The target, a PIN domain-containing protein from Chloroflexota, poses a problem of mixed chemistry. Its site combines greasy helical surfaces with charged side chains and a loop of exposed backbone. A binder has to cover the nonpolar parts without stranding polar groups away from water.

The target sequence is: MAQRSLRIFVDTSVIIAAVLSPSGGARQVFLLGEAGILHLIVGSNVLREADEVVRRKIPESLPLLAQLLTASHIETSRKPTEKESKTAQTHVLYLPDALVLAEAIATQPDWFITHDKEHFLNQRSNMQLSFAIGTPGDLILAIKANYRDS

The starting design, a 74-residue minibinder, is: NEPERILRLLYERLENELDFYERFRRRNEDDDDDDDDFFREYRFPDNPDGFALMLELIEDYARRYGLPPFPRLQ

This is the structural model for those sequences.
């Protein structure tokens, strides 16, 4: 019986970490996406922001960014509705992060992964969302535990 | 089959990543590198070595699906 891949919404901080650190958990999440173990999803605003950051800070890594996105088969989410955007704004005051959260809500993922402690990780207990919020490391440990216990 | 294909792909990519990481790390030993804050901020404290964690995941995956150790996957 085939098991569906977990749907993982990836924010900008995770994409940048994957570009910068071959040994980090974020990079390994992209490899798991390439293998088909995970189904990675990103929003249009996340993609634009990641492209802008790489072009500005580490333009020599643009080919690597493109390779990671293409090889992982990452899906671009649909545009959030106004209702989804308003829901995100009830959880996050900083508008750029609220837009990212709205894109995540529209995706209906199993996990939202991020490195943003101030706006997401430290606030996740206050959010009544239908998906888990964690780091790439949190996700990898959860996947690993699933293979071990099964 | 699919679990065997996935396992082989993960080993191949991990090996290639290790080779590139060793070269990348040598180039970033320059003290004038203004990008060292990116490495600090994007590493998480509970998972400092993703290669080791991925190897453990791959071993658990192989065991789950009854696949042999990685050098003998064909």
């Amino acid at each position: 019986m085939a098991q569906r891949s977990l749907r993982i919404f990836v924010d900008t901080s995770v994409i940048i970490a994957a570009v910068l650190s071959p040994s980090g958990g974020a990079r390994q999440v992209f490899l798991l996406g390439e293998a088909g173990i995970l189904h990675l999803i990103v929003g249009s605003n996340v993609l634009r922001e990641a492209d802008e950051v790489v072009r500005r800070k580490i333009p020599e890594s643009l080919p690597l960014l493109a390779q990671l996105l293409t090889a992982s088969h990452i899906e671009t989410s649909r545009k959030p509705t106004e209702k989804e955007s308003k829901t995100a704004q009830t959880h996050v005051l900083y508008l750029p992060d609220a837009l990212v959260l709205a894109e995540a809500i529209a995706t209906q993922p199993d996990w939202f992964i991020t490195h943003d402690k101030e706006h997401f990780l430290n606030q996740r207990s206050n959010m009544q969302l239908s998906f888990a919020i964690g780091t790439p490391g949190d996700l990898i440990l959860a996947i690993k535990a699933n293979y071990r216990d099964s | 089959n699919e679990p065997e294909r996935i396992l082989r792909l993960l080993y191949e990519r991990l090996e290639n990543e290790l080779d590139f990481y060793e070269r990348f790390r040598r180039r970033n030993e320059d003290d004038d590198d203004d990008d060292d804050d990116f490495f600090r901020e994007y590493r998480f404290p509970d998972n400092p070595d993703g290669f080791a964690l991925m190897l453990e995941l791959i071993e658990d995956y192989a065991r789950r699906y009854g696949l042999p150790p990685f050098p003998r996957l064909q």

All structures and binding verdicts here come from computation, with no experiment behind them. Each variant is compared with the template, the best design up to that point, and mutations are always in the binder.

## Leu53Tyr/Leu57Val

Both leucines sit in binder helix 3. Leu53 rests on target Ile140 and Leu141, and Leu57 on target Leu32, Ile143 and Tyr147. The pair is predicted to be very harmful, and no reliable binding pose emerges. Tyrosine may crowd this nonpolar surface, or the shorter valine may leave a gap.

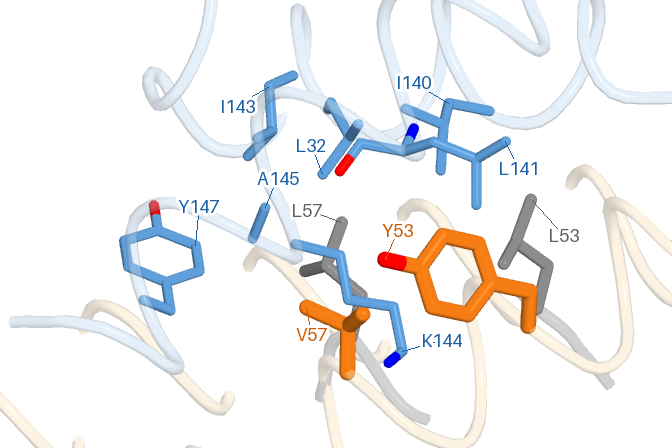
Leu53Tyr/Leu57Val overlaid on the template's pose near target Leu32, Ile140 and Tyr147, with old side chains gray, new ones orange and target residues blue. The close-ups each come from a single predicted structure, whose polar contacts are dashed; a bond that most other predictions lack is treated as absent in the text.

## Ile6Thr/Leu10Trp

In helix 1, Ile6 touches target Ile37 and Leu10 touches target Ala35. By the score, this variant is far inferior, and the model cannot place it with confidence. Tryptophan could be too bulky here, though threonine also removes some nonpolar surface.

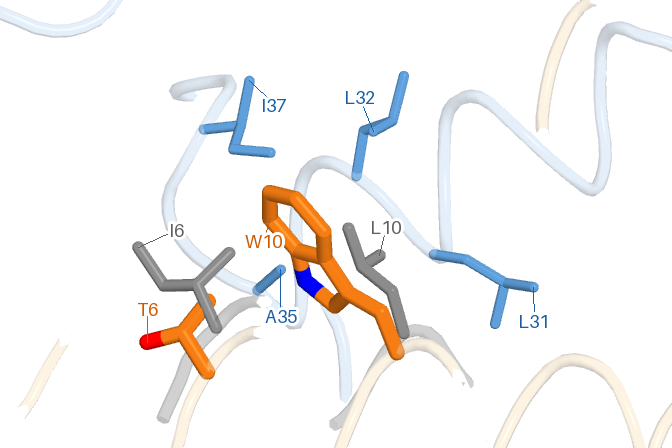
Ile6Thr/Leu10Trp overlaid on the template's pose near target Ala35 and Ile37.

## Ile6Thr/Glu17Asn

Ile6Thr returns, now with a mutation at Glu17, which forms a salt bridge from helix 1 to target Arg27. The combination is predicted to be harmless, with no real gain, so the template stays. Thr6 still reaches target Ile37, pointing to tryptophan as the likelier problem in the previous variant. Asn17 only grazes target Pro22 and Leu31, while binder Tyr21 and Phe51 lose touch with that proline.

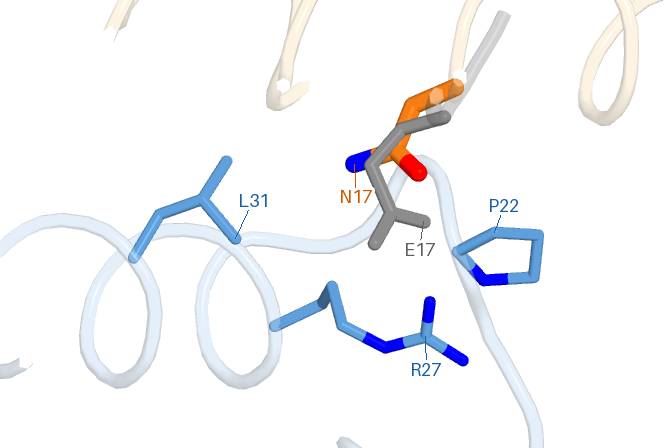
Glu17Asn with target Pro22, Arg27 and Leu31.

## Pro45Met/Pro48Asp

Neither Pro45, in helix 2, nor Pro48, in the following loop, has a steady target contact. Replacing both is predicted to be very helpful, and this becomes the template.

Met45 lies against target His115, and Asp48 hydrogen-bonds to the backbone of target Gly137. The unchanged binder Asp46 joins in, touching target Gly24 and His115 and bonding to the backbone of target Ala26. Both backbone sites lie near the starts of helices, where free NH groups suit a carboxylate. Removing the prolines may let this stretch settle there, although the credit cannot be divided between the mutations.

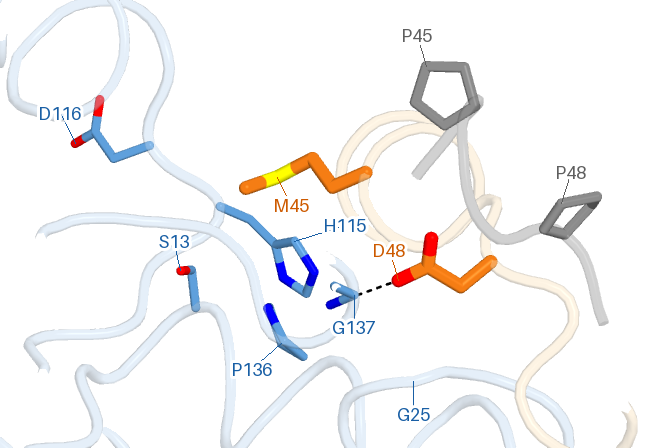
Pro45Met/Pro48Asp with target Gly25, His115 and Gly137.

## Leu14Ile/Leu57Arg

Leu14, in helix 1, only brushes target Gln28 and Leu31, whereas Leu57 sits against target Leu32, Ile143 and Tyr147. The result is far inferior by the score, with no trustworthy pose. A charge in that greasy patch is the obvious suspect, but isoleucine's branching could also disturb helix 1.

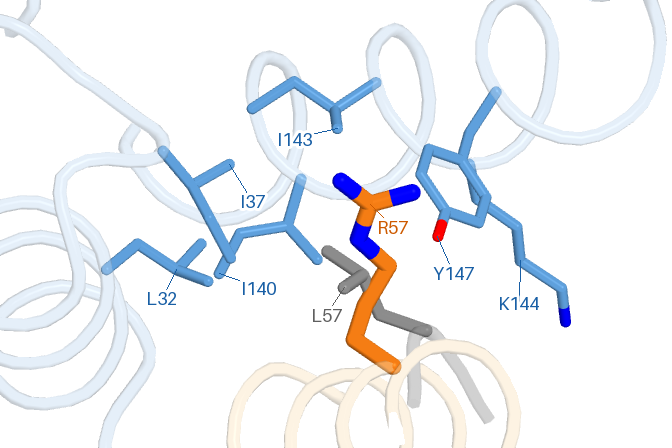
Leu57Arg with target Leu32, Ile143 and Tyr147.

## Leu10Asn/Tyr61Ser

In the template, Leu10 contacts target Leu31 and Ala35, and Tyr61, in helix 3, contacts target Ile37 and Tyr147. These mutations are predicted to be severely harmful, leaving the pose uncertain. Two small polar side chains probably cannot cover the nonpolar surface their predecessors did.

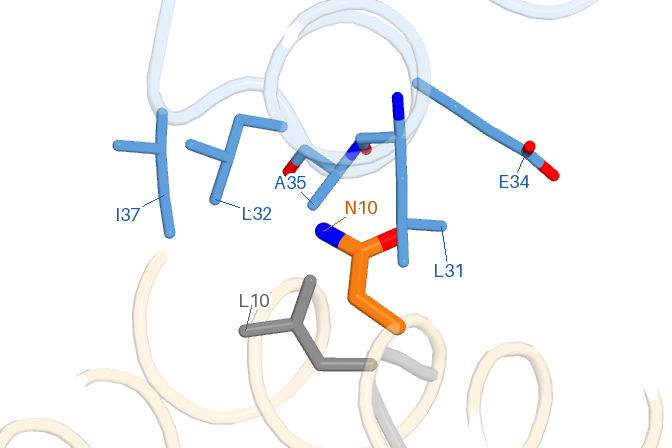
Leu10Asn overlaid on the template's pose near target Leu31, Ala35 and Ile37.

## Leu14Glu/Gly50Gln

Leu14 has just its light contact with target Gln28 and Leu31, while Gly50, in helix 3, makes a backbone-to-backbone hydrogen bond with target Ser23. The score rates the variant far inferior, and no convincing complex forms. So close an approach may leave no room for glutamine. Alternatively, Leu14 may support the binder's own fold.

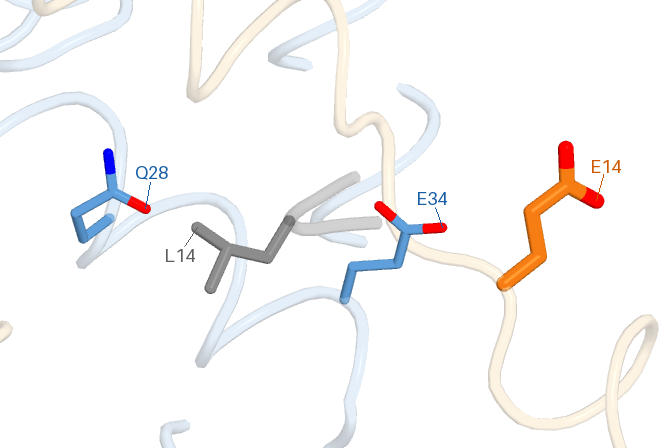
Leu14Glu overlaid on the template's pose near target Gln28 and Glu34.

## Glu17Asn/Phe20Glu

Glu17 pairs with target Arg27, and Phe20, a turn further along helix 1, has no lasting target contact. Mutating them together is predicted to be helpful, and both mutations carry forward.

Glu20 takes over the salt bridge, Asn17 hydrogen-bonds to the same arginine, and both touch target Pro22. Glu17Asn brought no gain alongside Ile6Thr, so the benefit plausibly comes from Glu20 or from the two residues sharing the arginine.

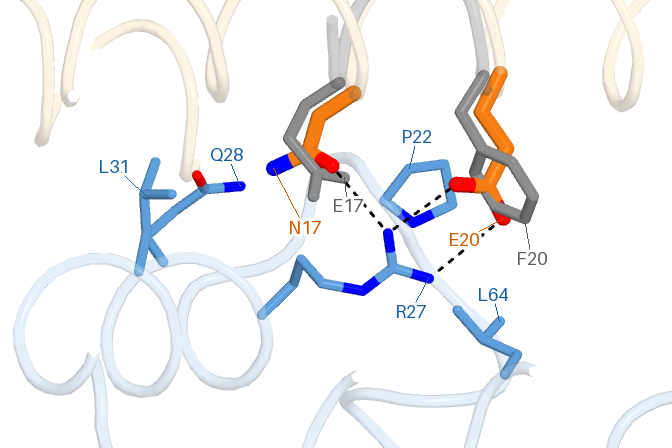
Glu17Asn/Phe20Glu with target Pro22, Arg27 and Leu31.

## Leu14Arg/Leu57Arg

Arginine replaces both Leu14, at the fringe of target Gln28 and Leu31, and Leu57, on target Leu32, Ile143 and Tyr147. The predicted effect is very harmful, with no dependable pose. Burying charge at position 57 is again a plausible cause, but every mutation at 14 has also accompanied a large loss.

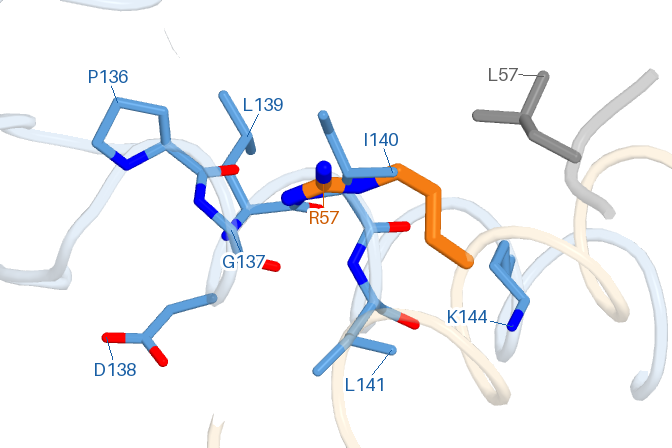
Leu57Arg overlaid on the template's pose near target Ile140, Leu141 and Lys144.

## Arg13Leu/Phe39Ala

Arg13, in helix 1, lies against target Leu31 and forms a salt bridge with target Glu34. Phe39, in helix 2, leans on target Leu20. This variant is superior by the score and becomes the template.

Leu13 contacts target Leu31, Glu34 and Ala35, while Ala39 scarcely reaches target Leu20. Binder Leu10 picks up target Ile37, and Asn17 gains target Leu31 and a backbone hydrogen bond at target Pro22, though a few other contacts fade. Leucine may seat helix 1 better than the salt bridge did, but neither mutation is tested alone.

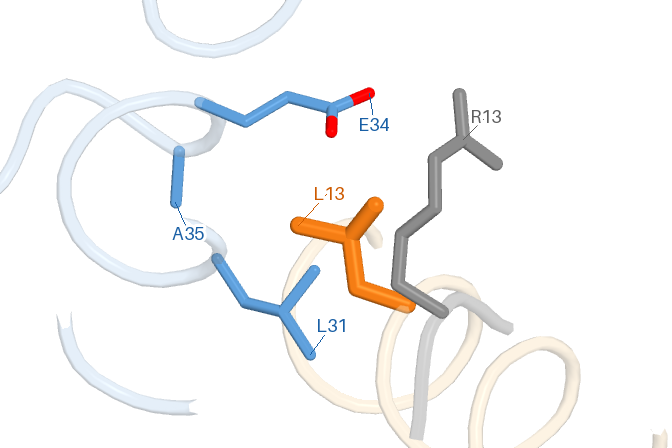
Arg13Leu with target Leu31, Glu34 and Ala35.

## Asn17Gln/Asp48Glu

Each side chain grows by one carbon. Asn17 hydrogen-bonds to target Arg27 and the backbone of target Pro22, while Asp48 touches target Gly25 and bonds to the backbone of target Gly137. The longer pair is inferior by the score.

Gln17 touches target Arg27 and Leu31 but makes neither hydrogen bond, and binder Leu13 loses target Ala35. Glu48 keeps its backbone bond and adds a hydrogen bond to target Thr135, so poor fit at position 17 seems the likelier cost.

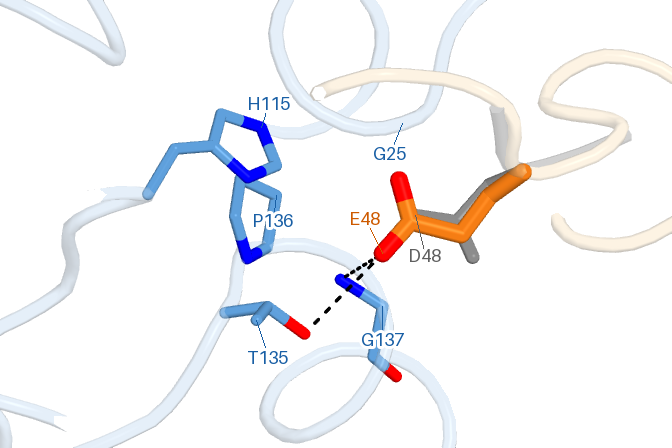
Asp48Glu with target Gly25, Thr135 and Gly137.

## Asp48Asn/Leu57Gly

Asp48 holds the backbone of target Gly137, and Leu57 nestles against target Leu32, Ile143, Lys144 and Tyr147. The change is predicted to be highly harmful, and the pose is unresolved. Glycine would empty the nonpolar patch and destabilize helix 3, while asparagine gives up a charge that may suit the target's helix end.

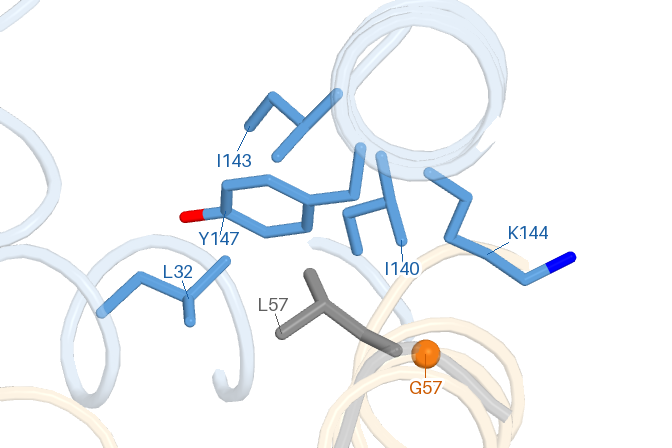
Leu57Gly overlaid on the template's pose near target Leu32, Ile143 and Tyr147.

## Met45Phe/Tyr61Glu

Met45 lies on target His115 and hydrogen-bonds to it through its own backbone, while Tyr61 spans target Ile37 and Tyr147. By the score the variant is much inferior, although it still has a pose.

Phe45 makes no steady contact, and Glu61 keeps only target Tyr147. Helix 3 gains a backbone bond to target Ser23, but Leu57, Asp60 and Arg64 each lose a contact. A rigid ring may fit poorly at 45, and a carboxylate is probably poor cover for target Ile37.

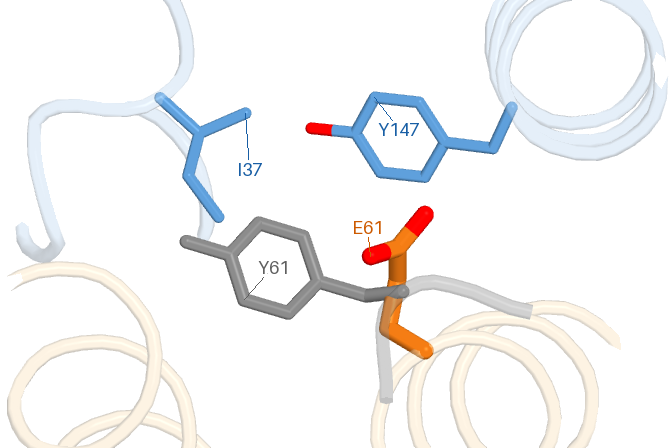
Tyr61Glu with target Ile37 and Tyr147.

## Leu9Glu/Asp60Glu

Leu9, in helix 1, touches target Ala35, and Asp60, in helix 3, forms a salt bridge with target Arg148. The pair is predicted to be harmless but no better, and is not kept.

Glu9 retains its contact while bringing a like charge near target Glu34. Glu60 keeps the salt bridge and reaches target Lys144, as binder Glu56 and Leu57 lose their packing against that lysine. These positions may be exposed enough to tolerate change, or small effects may cancel.

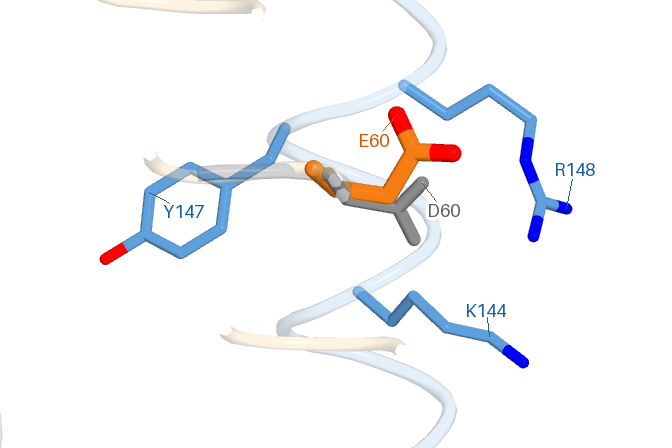
Asp60Glu with target Lys144, Tyr147 and Arg148.

## Leu13Tyr/Leu57Glu

Leu13 covers target Leu31, Glu34 and Ala35, and Leu57 meets target Leu32, Ile143, Lys144 and Tyr147. The variant comes out far inferior by the score, without a credible pose. Even with a lysine nearby, glutamate probably pays too much for burial, and tyrosine may crowd helix 1.

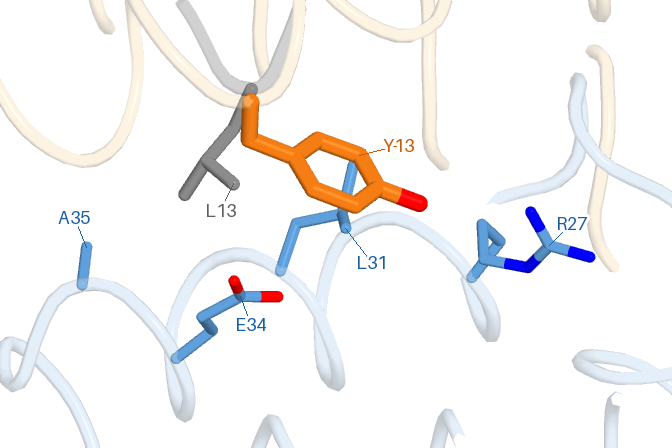
Leu13Tyr overlaid on the template's pose near target Leu31, Glu34 and Ala35.

## Phe51Ile/Tyr61Phe

In helix 3, Phe51 touches target Ser23, and Tyr61 touches target Ile37 and Tyr147. The score is essentially unchanged, so the template stands.

Ile51 keeps its contact and adds a backbone hydrogen bond to the serine, while binder Asn17 loses its bond to target Arg27. Phe61 retains both partners, suggesting that the ring matters more than the hydroxyl.

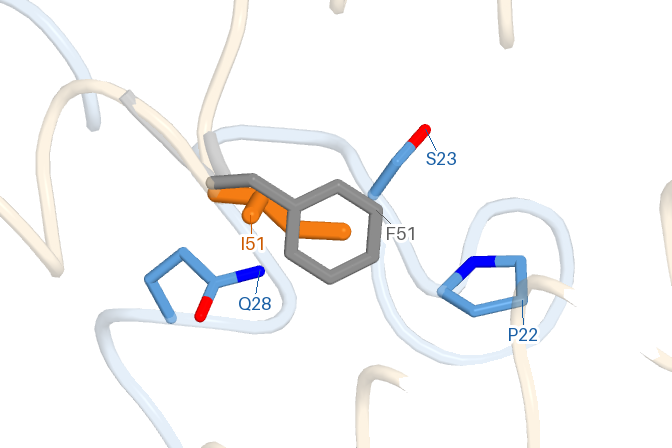
Phe51Ile with target Pro22, Ser23 and Gln28.

The best design overall carries Pro45Met/Pro48Asp, Glu17Asn/Phe20Glu and Arg13Leu/Phe39Ala. It is far superior to the start by the score, and its interface is predicted with confidence.

Its sequence is: NEPERILRLLYELLENNLDEYERFRRRNEDDDDDDDDFAREYRFMDNDDGFALMLELIEDYARRYGLPPFPRLQ

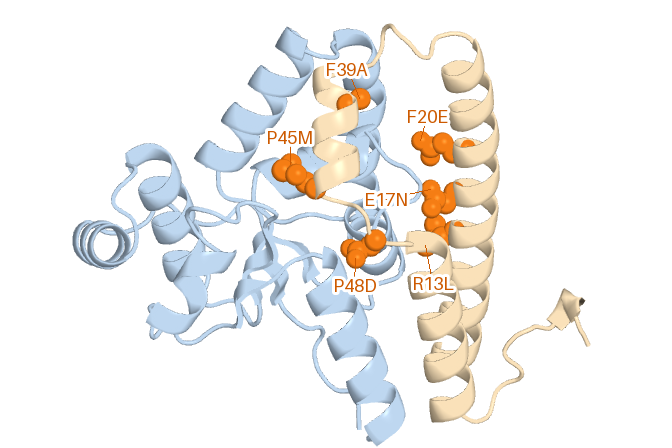
The final complex, with the target pale blue, the binder pale orange and side chains that differ from the start as orange spheres.

For this target, the predictions favor a nonpolar center: binder Leu10 and Leu13 over target Leu31, Ala35 and Ile37, Leu53 and Leu57 along the target helix from Ile140 to Tyr147, and an aromatic ring at binder position 61. Binder Phe38 and Tyr42 cover target Ile16 and Leu20 in the model, though neither is ever mutated.

Around that center, they favor well-placed polar groups. Binder Asp46 and Asp48 meet backbone near the starts of target helices, with Met45 beside target His115. Asn17 and Glu20 share target Arg27, and acidic side chains at binder positions 56 and 60 face target Lys144 and Arg148.

The predictions argue against charge or lost bulk at binder position 57, large rings at 10, 13, 45 and 53, short or charged polar residues at 61, the original prolines at 45 and 48, and lengthening Asn17. Leu14 and Gly50 also look safest left alone. Because every variant pairs two mutations, each of these single-position preferences remains an inference.